User: A glycine forms the very tip of this target's Gly-Gly tail. The target is a MoaD/ThiS family protein from Aminivibrio, possibly just one domain of it.

Target sequence: MQYTVRFFGVLAMNLGVTSGEAVVLELPENPVYGDVLDGIRERFAGHIPPSMWDEEAGCLHRGILAFGADGKFLARNRDLPLPGGGEVRFHLPLSGG

Starting minibinder: PTNEEIDKYGLLPIFARRVPKSSGFDADEFSRLAESYAAERGILVRVQVEDDDDEYLMVIVFIASELMKDVGFVLRLARELLQ

Structure prediction before any mutation:
Amino acid sequence: MQYTVRFFGVLAMNLGVTSGEAVVLELPENPVYGDVLDGIRERFAGHIPPSMWDEEAGCLHRGILAFGADGKFLARNRDLPLPGGGEVRFHLPLSGG
Amino acid sequence: PTNEEIDKYGLLPIFARRVPKSSGFDADEFSRLAESYAAERGILVRVQVEDDDDEYLMVIVFIASELMKDVGFVLRLARELLQ
Repeated sequence: MQYTVRFFGVLAMNLGVTSGEAVVLELPENPVYGDVLDGIRERFAGHIPPSMWDEEAGCLHRGILAFGADGKFLARNRDLPLPGGGEVRFHLPLSGG
Repeated sequence: PTNEEIDKYGLLPIFARRVPKSSGFDADEFSRLAESYAAERGILVRVQVEDDDDEYLMVIVFIASELMKDVGFVLRLARELLQ
């Protein structure tokens, strides 16, 4: 099934896309957040700076925020169920911890 | 804020911090103070506080993207409201 991700600001620059540009991923049915993360890694293979990825967690770096439906913050939990046919937006704040 | 609000006002997160739930952090008071501080300067700020896990909250402050150039404001906001 198709899922949309968008990267904003410096994240978009790092990945070679326009800020806010829709990037369409092909995911399994009934996706979980880990499916989105795996799709990103596959789609941008070779272009993800090491600083953007957390290999131990299998997620983007802890400083990168993810927002799902209606702007709901998504915790860094690969097993988080996602609605079908949705969108995830990624931001890097100026200051985070 | 909703994705609709973010798009309408060009909101960007400027600040995010994990806060222990055990710390006694008052999310409503923090949001009120942040909004009041920004309103005194005519600046749109939104605060979003959500669970990160069983032990932590994620506190996120958004500002209109055109205002990100006011570094002094961003730094004062962080100092006054998160420390």

How do they meet?

Expert: The binder's first strand pairs with the tail, from L94 to G97, while its sheet covers the target's L65, F67 and F73. All structures and binding effects here are computed, not measured.

User: In the binder's first helix, D7 forms a salt bridge with target R89. What does D7N do?

Expert: It ranks lower. The neutral amide only grazes R89, suggesting that the charge matters, and binder E50 loses its hydrogen bond to the backbone of target F73.

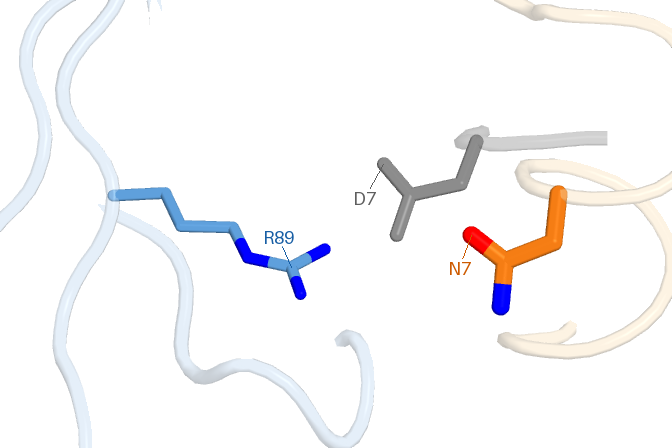
D7N beside R89, with the old side chain gray, the new one orange and target residues blue. Throughout, dashed lines are the polar contacts of just the one model drawn; some don't hold up in repeat predictions, and the text doesn't count them.

User: On the first strand, A16 rests against target L65 and pairs its backbone with S95 and G97. What about A16L?

Expert: Computed binding goes down sharply, and no reliable complex emerges. Leucine is probably too bulky here.

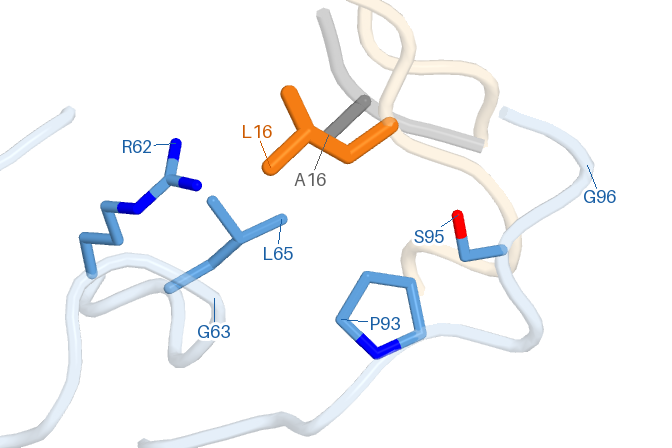
A16L with target L65, S95 and G96.

User: Q48, on the second strand, hydrogen-bonds to the backbone of target G71. And Q48R?

Expert: It is predicted to bind worse, with its placement uncertain. The longer, charged arginine may fit that backbone poorly.

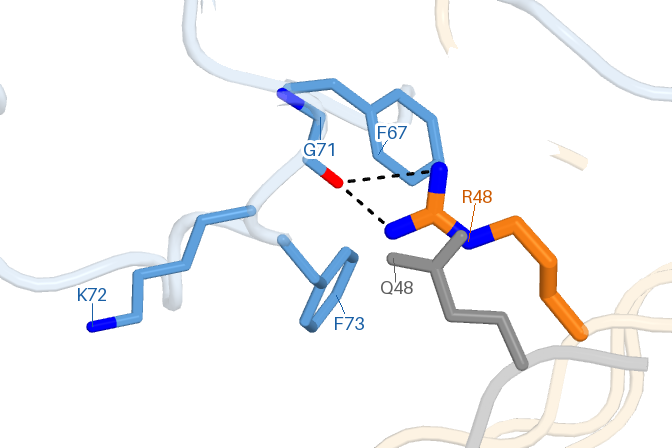
Q48R with target G71, K72 and F73.

User: L12, on the first strand, just brushes target H91. How does L12Q fare?

Expert: It ranks higher and becomes the current lead. Glutamine makes no lasting target contact, so the interface offers no clear explanation.

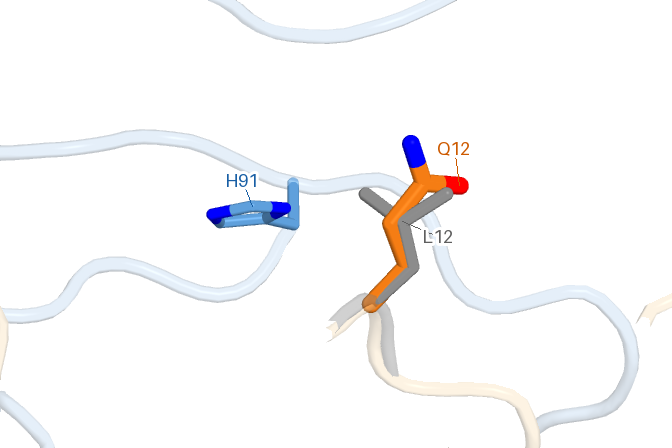
L12Q near target H91.

User: I60, on the third strand, lies against target L65, F67 and F73. What happens with I60L?

Expert: Computed binding goes down. Leucine keeps both phenylalanines but loses L65, so isoleucine's branching seems to fit this hydrophobic patch better.

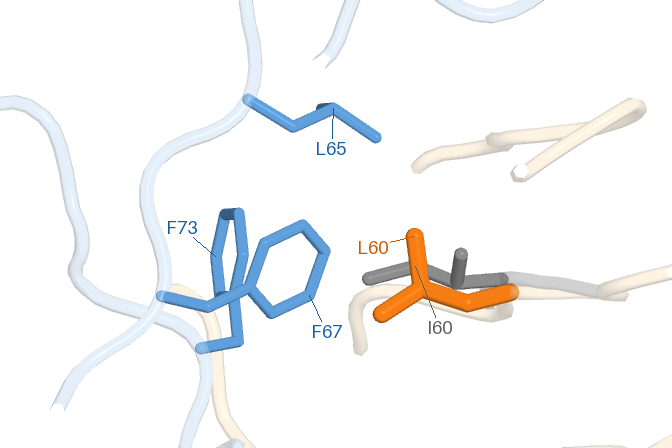
I60L with target L65, F67 and F73.

User: Back at A16, beside target L65 and the tail, what about A16S?

Expert: This candidate is predicted to bind far better and becomes the current lead, retaining L12Q. Serine keeps alanine's contacts. Binder R18 gains a backbone hydrogen bond with target G97, and binder R79 bonds to S95, although binder F15 and M68 loosen from the tail. Unlike leucine, serine is small, and it may help seat the tail.

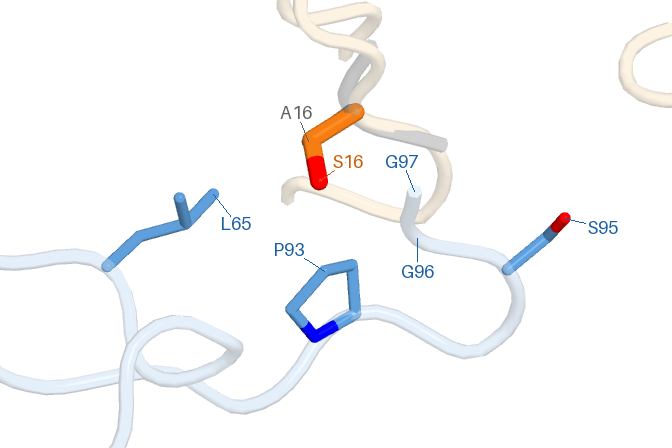
A16S with target L65, S95 and G97.

User: I14, on the first strand, packs against target L94 and pairs its backbone with L94 and S95. What does I14W do?

Expert: It ranks lower. Tryptophan keeps only the S95 pairing, and the tail bonds from binder R18 and R79 disappear. The large ring probably displaces the tail.

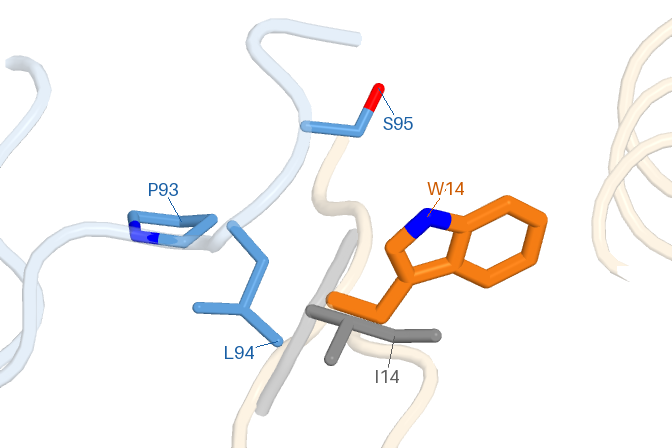
I14W with target P93, L94 and S95.

User: Its neighbor F15 lightly touches target P93 and S95. And F15K?

Expert: The replacement is predicted to be strongly deleterious. Lysine packs against S95, but binder R79 no longer bonds there. The two positive side chains may repel each other.

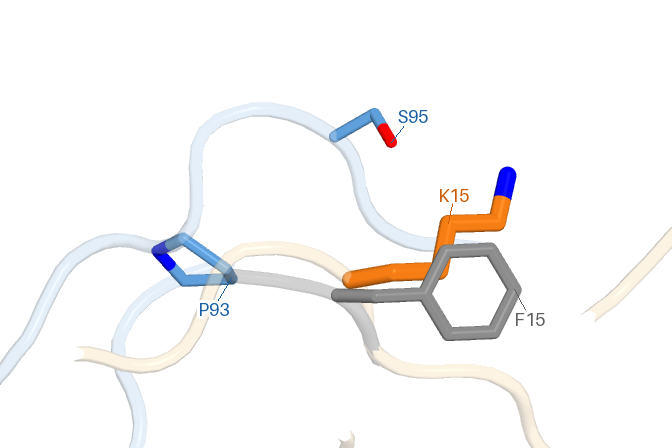
F15K with target P93 and S95.

User: Binder F62, on the third strand, sits against target F67. What about F62P?

Expert: Computed binding falls steeply. Proline has no lasting target contact, and backbone bonds from binder S16 to S95 and R18 to G97 are lost. It removes an aromatic partner and probably distorts the strand.

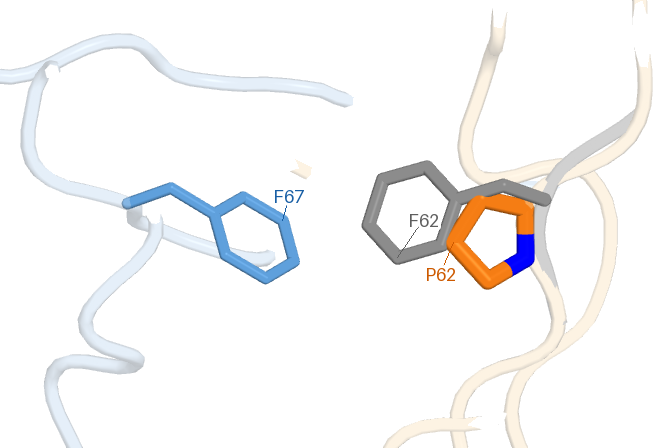
F62P near target F67.

User: T2, in the binder's opening loop, grazes target D70. How does T2Y do?

Expert: It ranks much lower. Tyrosine packs against D70 and G71, but binder N3 loses target G68 and R89, and binder E50 loses a salt bridge with K72. Accommodating the ring may shift the binder.

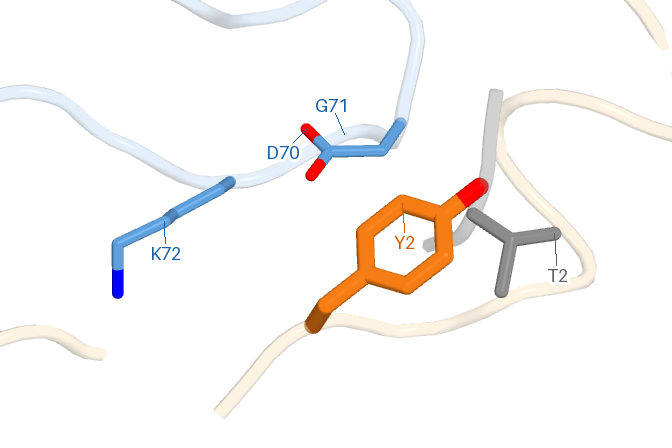
T2Y with target D70, G71 and K72.

User: Returning to I14, which holds target L94 and S95, what about I14F?

Expert: It is predicted to bind far worse. Only its backbone pairing with L94 survives, and the R18 and R79 bonds to the tail go again. As with tryptophan, an aromatic ring seems to fit poorly.

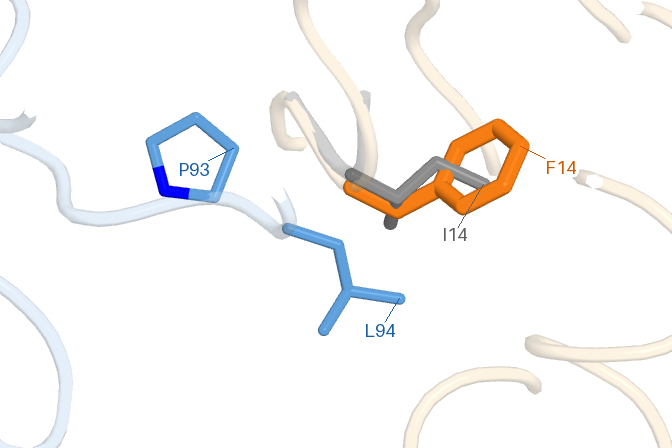
I14F with target P93 and L94.

User: P13, on the first strand, nestles against target L65, F67 and H91 in the current lead. And P13I?

Expert: It ranks far lower, with no dependable binding arrangement. Proline's compact ring and restricted backbone may be what positions this strand.

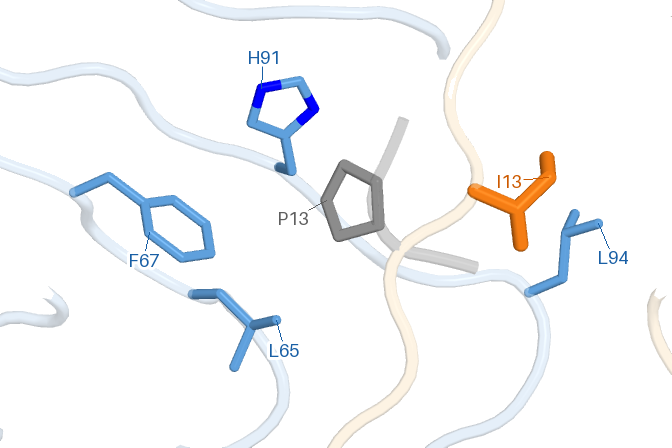
P13I with target L65, F67 and H91.

User: What does T2D do to that light contact with target D70?

Expert: Computed binding goes down markedly. Aspartate still grazes D70, while the bonds from binder E50 to K72 and R79 to S95 vanish. Like charges may repel, though that cannot explain tyrosine's result.

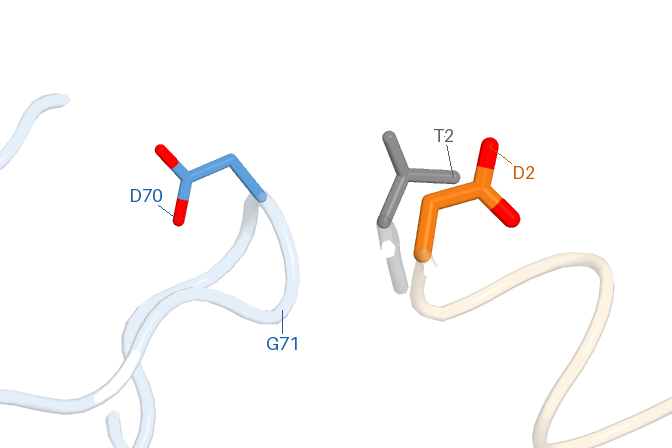
T2D with target D70 and G71.

User: What if P13N replaces the proline facing target L65, F67 and H91?

Expert: That is predicted to be highly deleterious. Asparagine lies against L94 instead, and binder I14 and S16 both lose their pairing with S95. The strand appears to slip out of register.

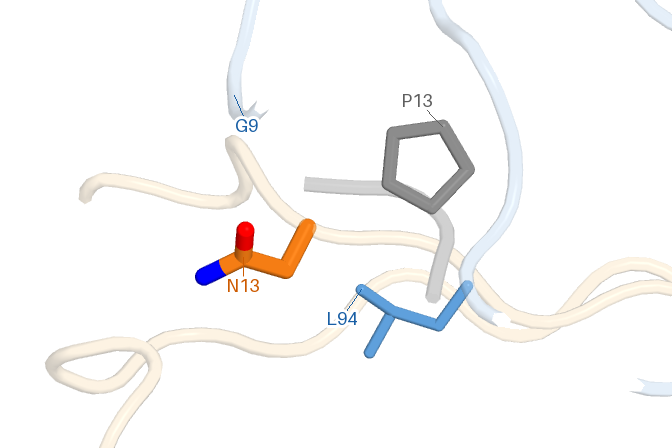
P13N with target G9 and L94.

User: L33, in the binder's second helix, has no regular target contact. How does L33K fare?

Expert: It ranks higher and joins L12Q and A16S in the current lead. Lysine makes no regular contact either. It may suit the helix surface better, but the interface does not explain the gain.

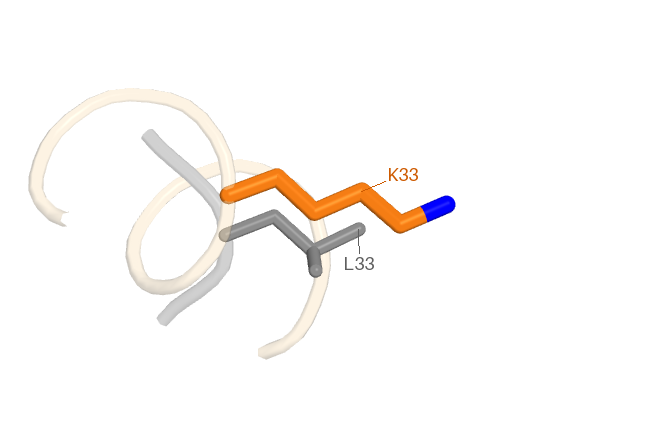
L33K, with no target residue close enough to draw.

User: P13 now rests on target H91. What about P13T?

Expert: It is predicted to bind much worse. Threonine touches H91 and P93 and pairs its backbone with L94, yet binder R79 loses S95. Proline's shape again seems to matter more than added contacts.

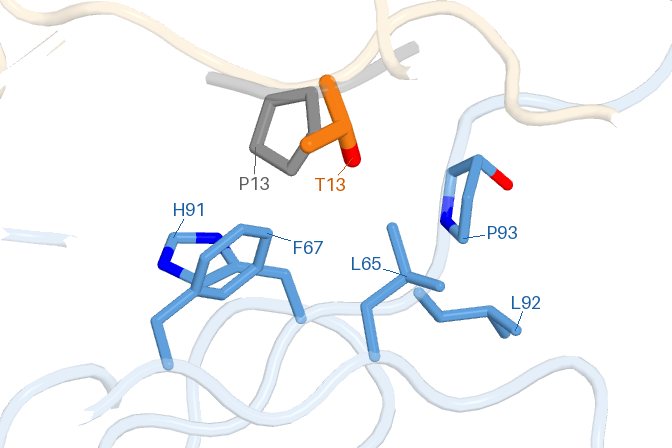
P13T with target H91, L92 and P93.

User: V71, in the binder's third helix, skims target L94. And V71N?

Expert: The candidate ranks far lower. Asparagine loses that contact, and binder R79 releases S95. A polar amide may disturb the hydrophobic packing around L94.

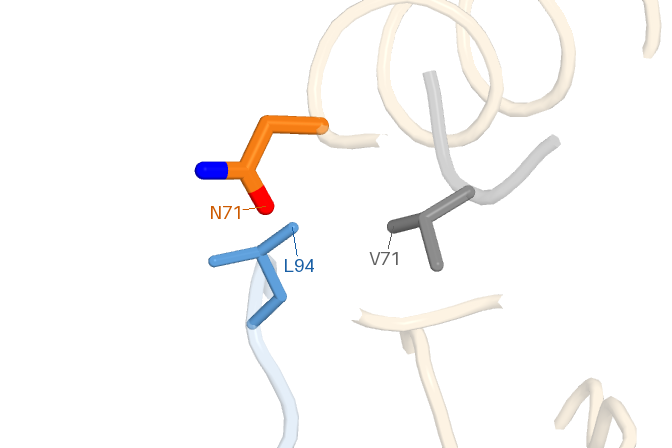
V71N near target L94.

User: D7 still forms its salt bridge with target R89. What does D7E do?

Expert: Computed binding drops substantially. The bridge survives, but binder N3 leaves R89 and binder E50 loses the F73 backbone. Together with D7N, this suggests that both length and charge matter.

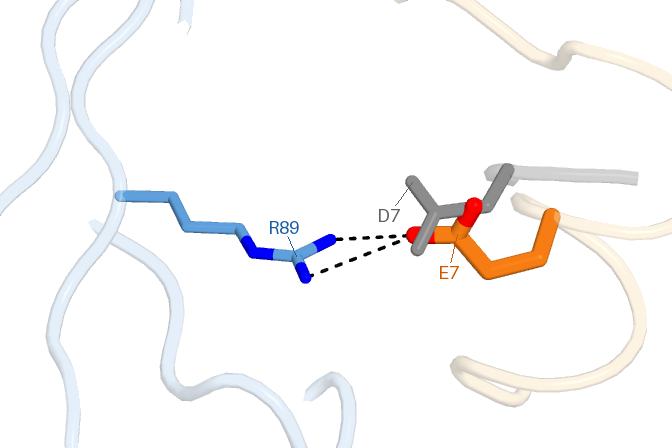
D7E beside target R89.

User: Which design ranks highest overall, and what does this target want?

Expert: The design carrying L12Q, A16S and L33K ranks far higher than the start, with a confidently predicted interface.

Final sequence: PTNEEIDKYGLQPIFSRRVPKSSGFDADEFSRKAESYAAERGILVRVQVEDDDDEYLMVIVFIASELMKDVGFVLRLARELLQ

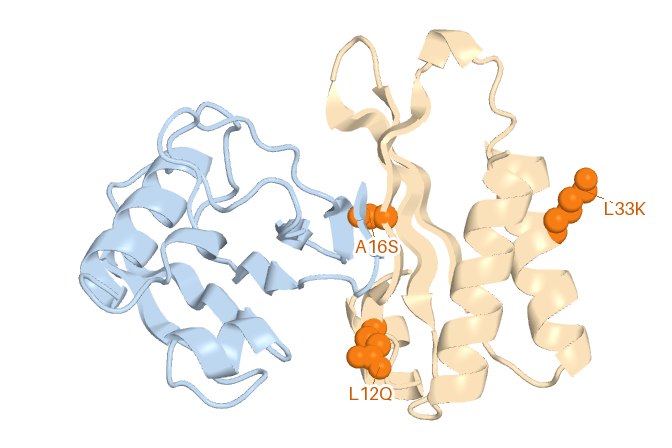
The final complex, target pale blue and binder pale orange, with side chains that differ from the start as orange spheres.

The predictions favor a binder strand paired with the target's tail. That calls for proline at binder position 13, isoleucine rather than an aromatic at 14, and a small serine at 16, with R18 and R79 bonding to target G97 and S95. Binder F15 and V71 are best left hydrophobic.

On the target's sheet, the predictions favor binder I60 and F62 over the hydrophobic patch, Q48 at the G71 backbone, and short, acidic D7 opposite R89. Polar residues suit binder positions 12 and 33, which lack lasting contacts. They disfavor bulk beside the tail, proline at binder position 62, tyrosine or aspartate at position 2, and new contacts that come at the cost of the existing hydrogen bonds.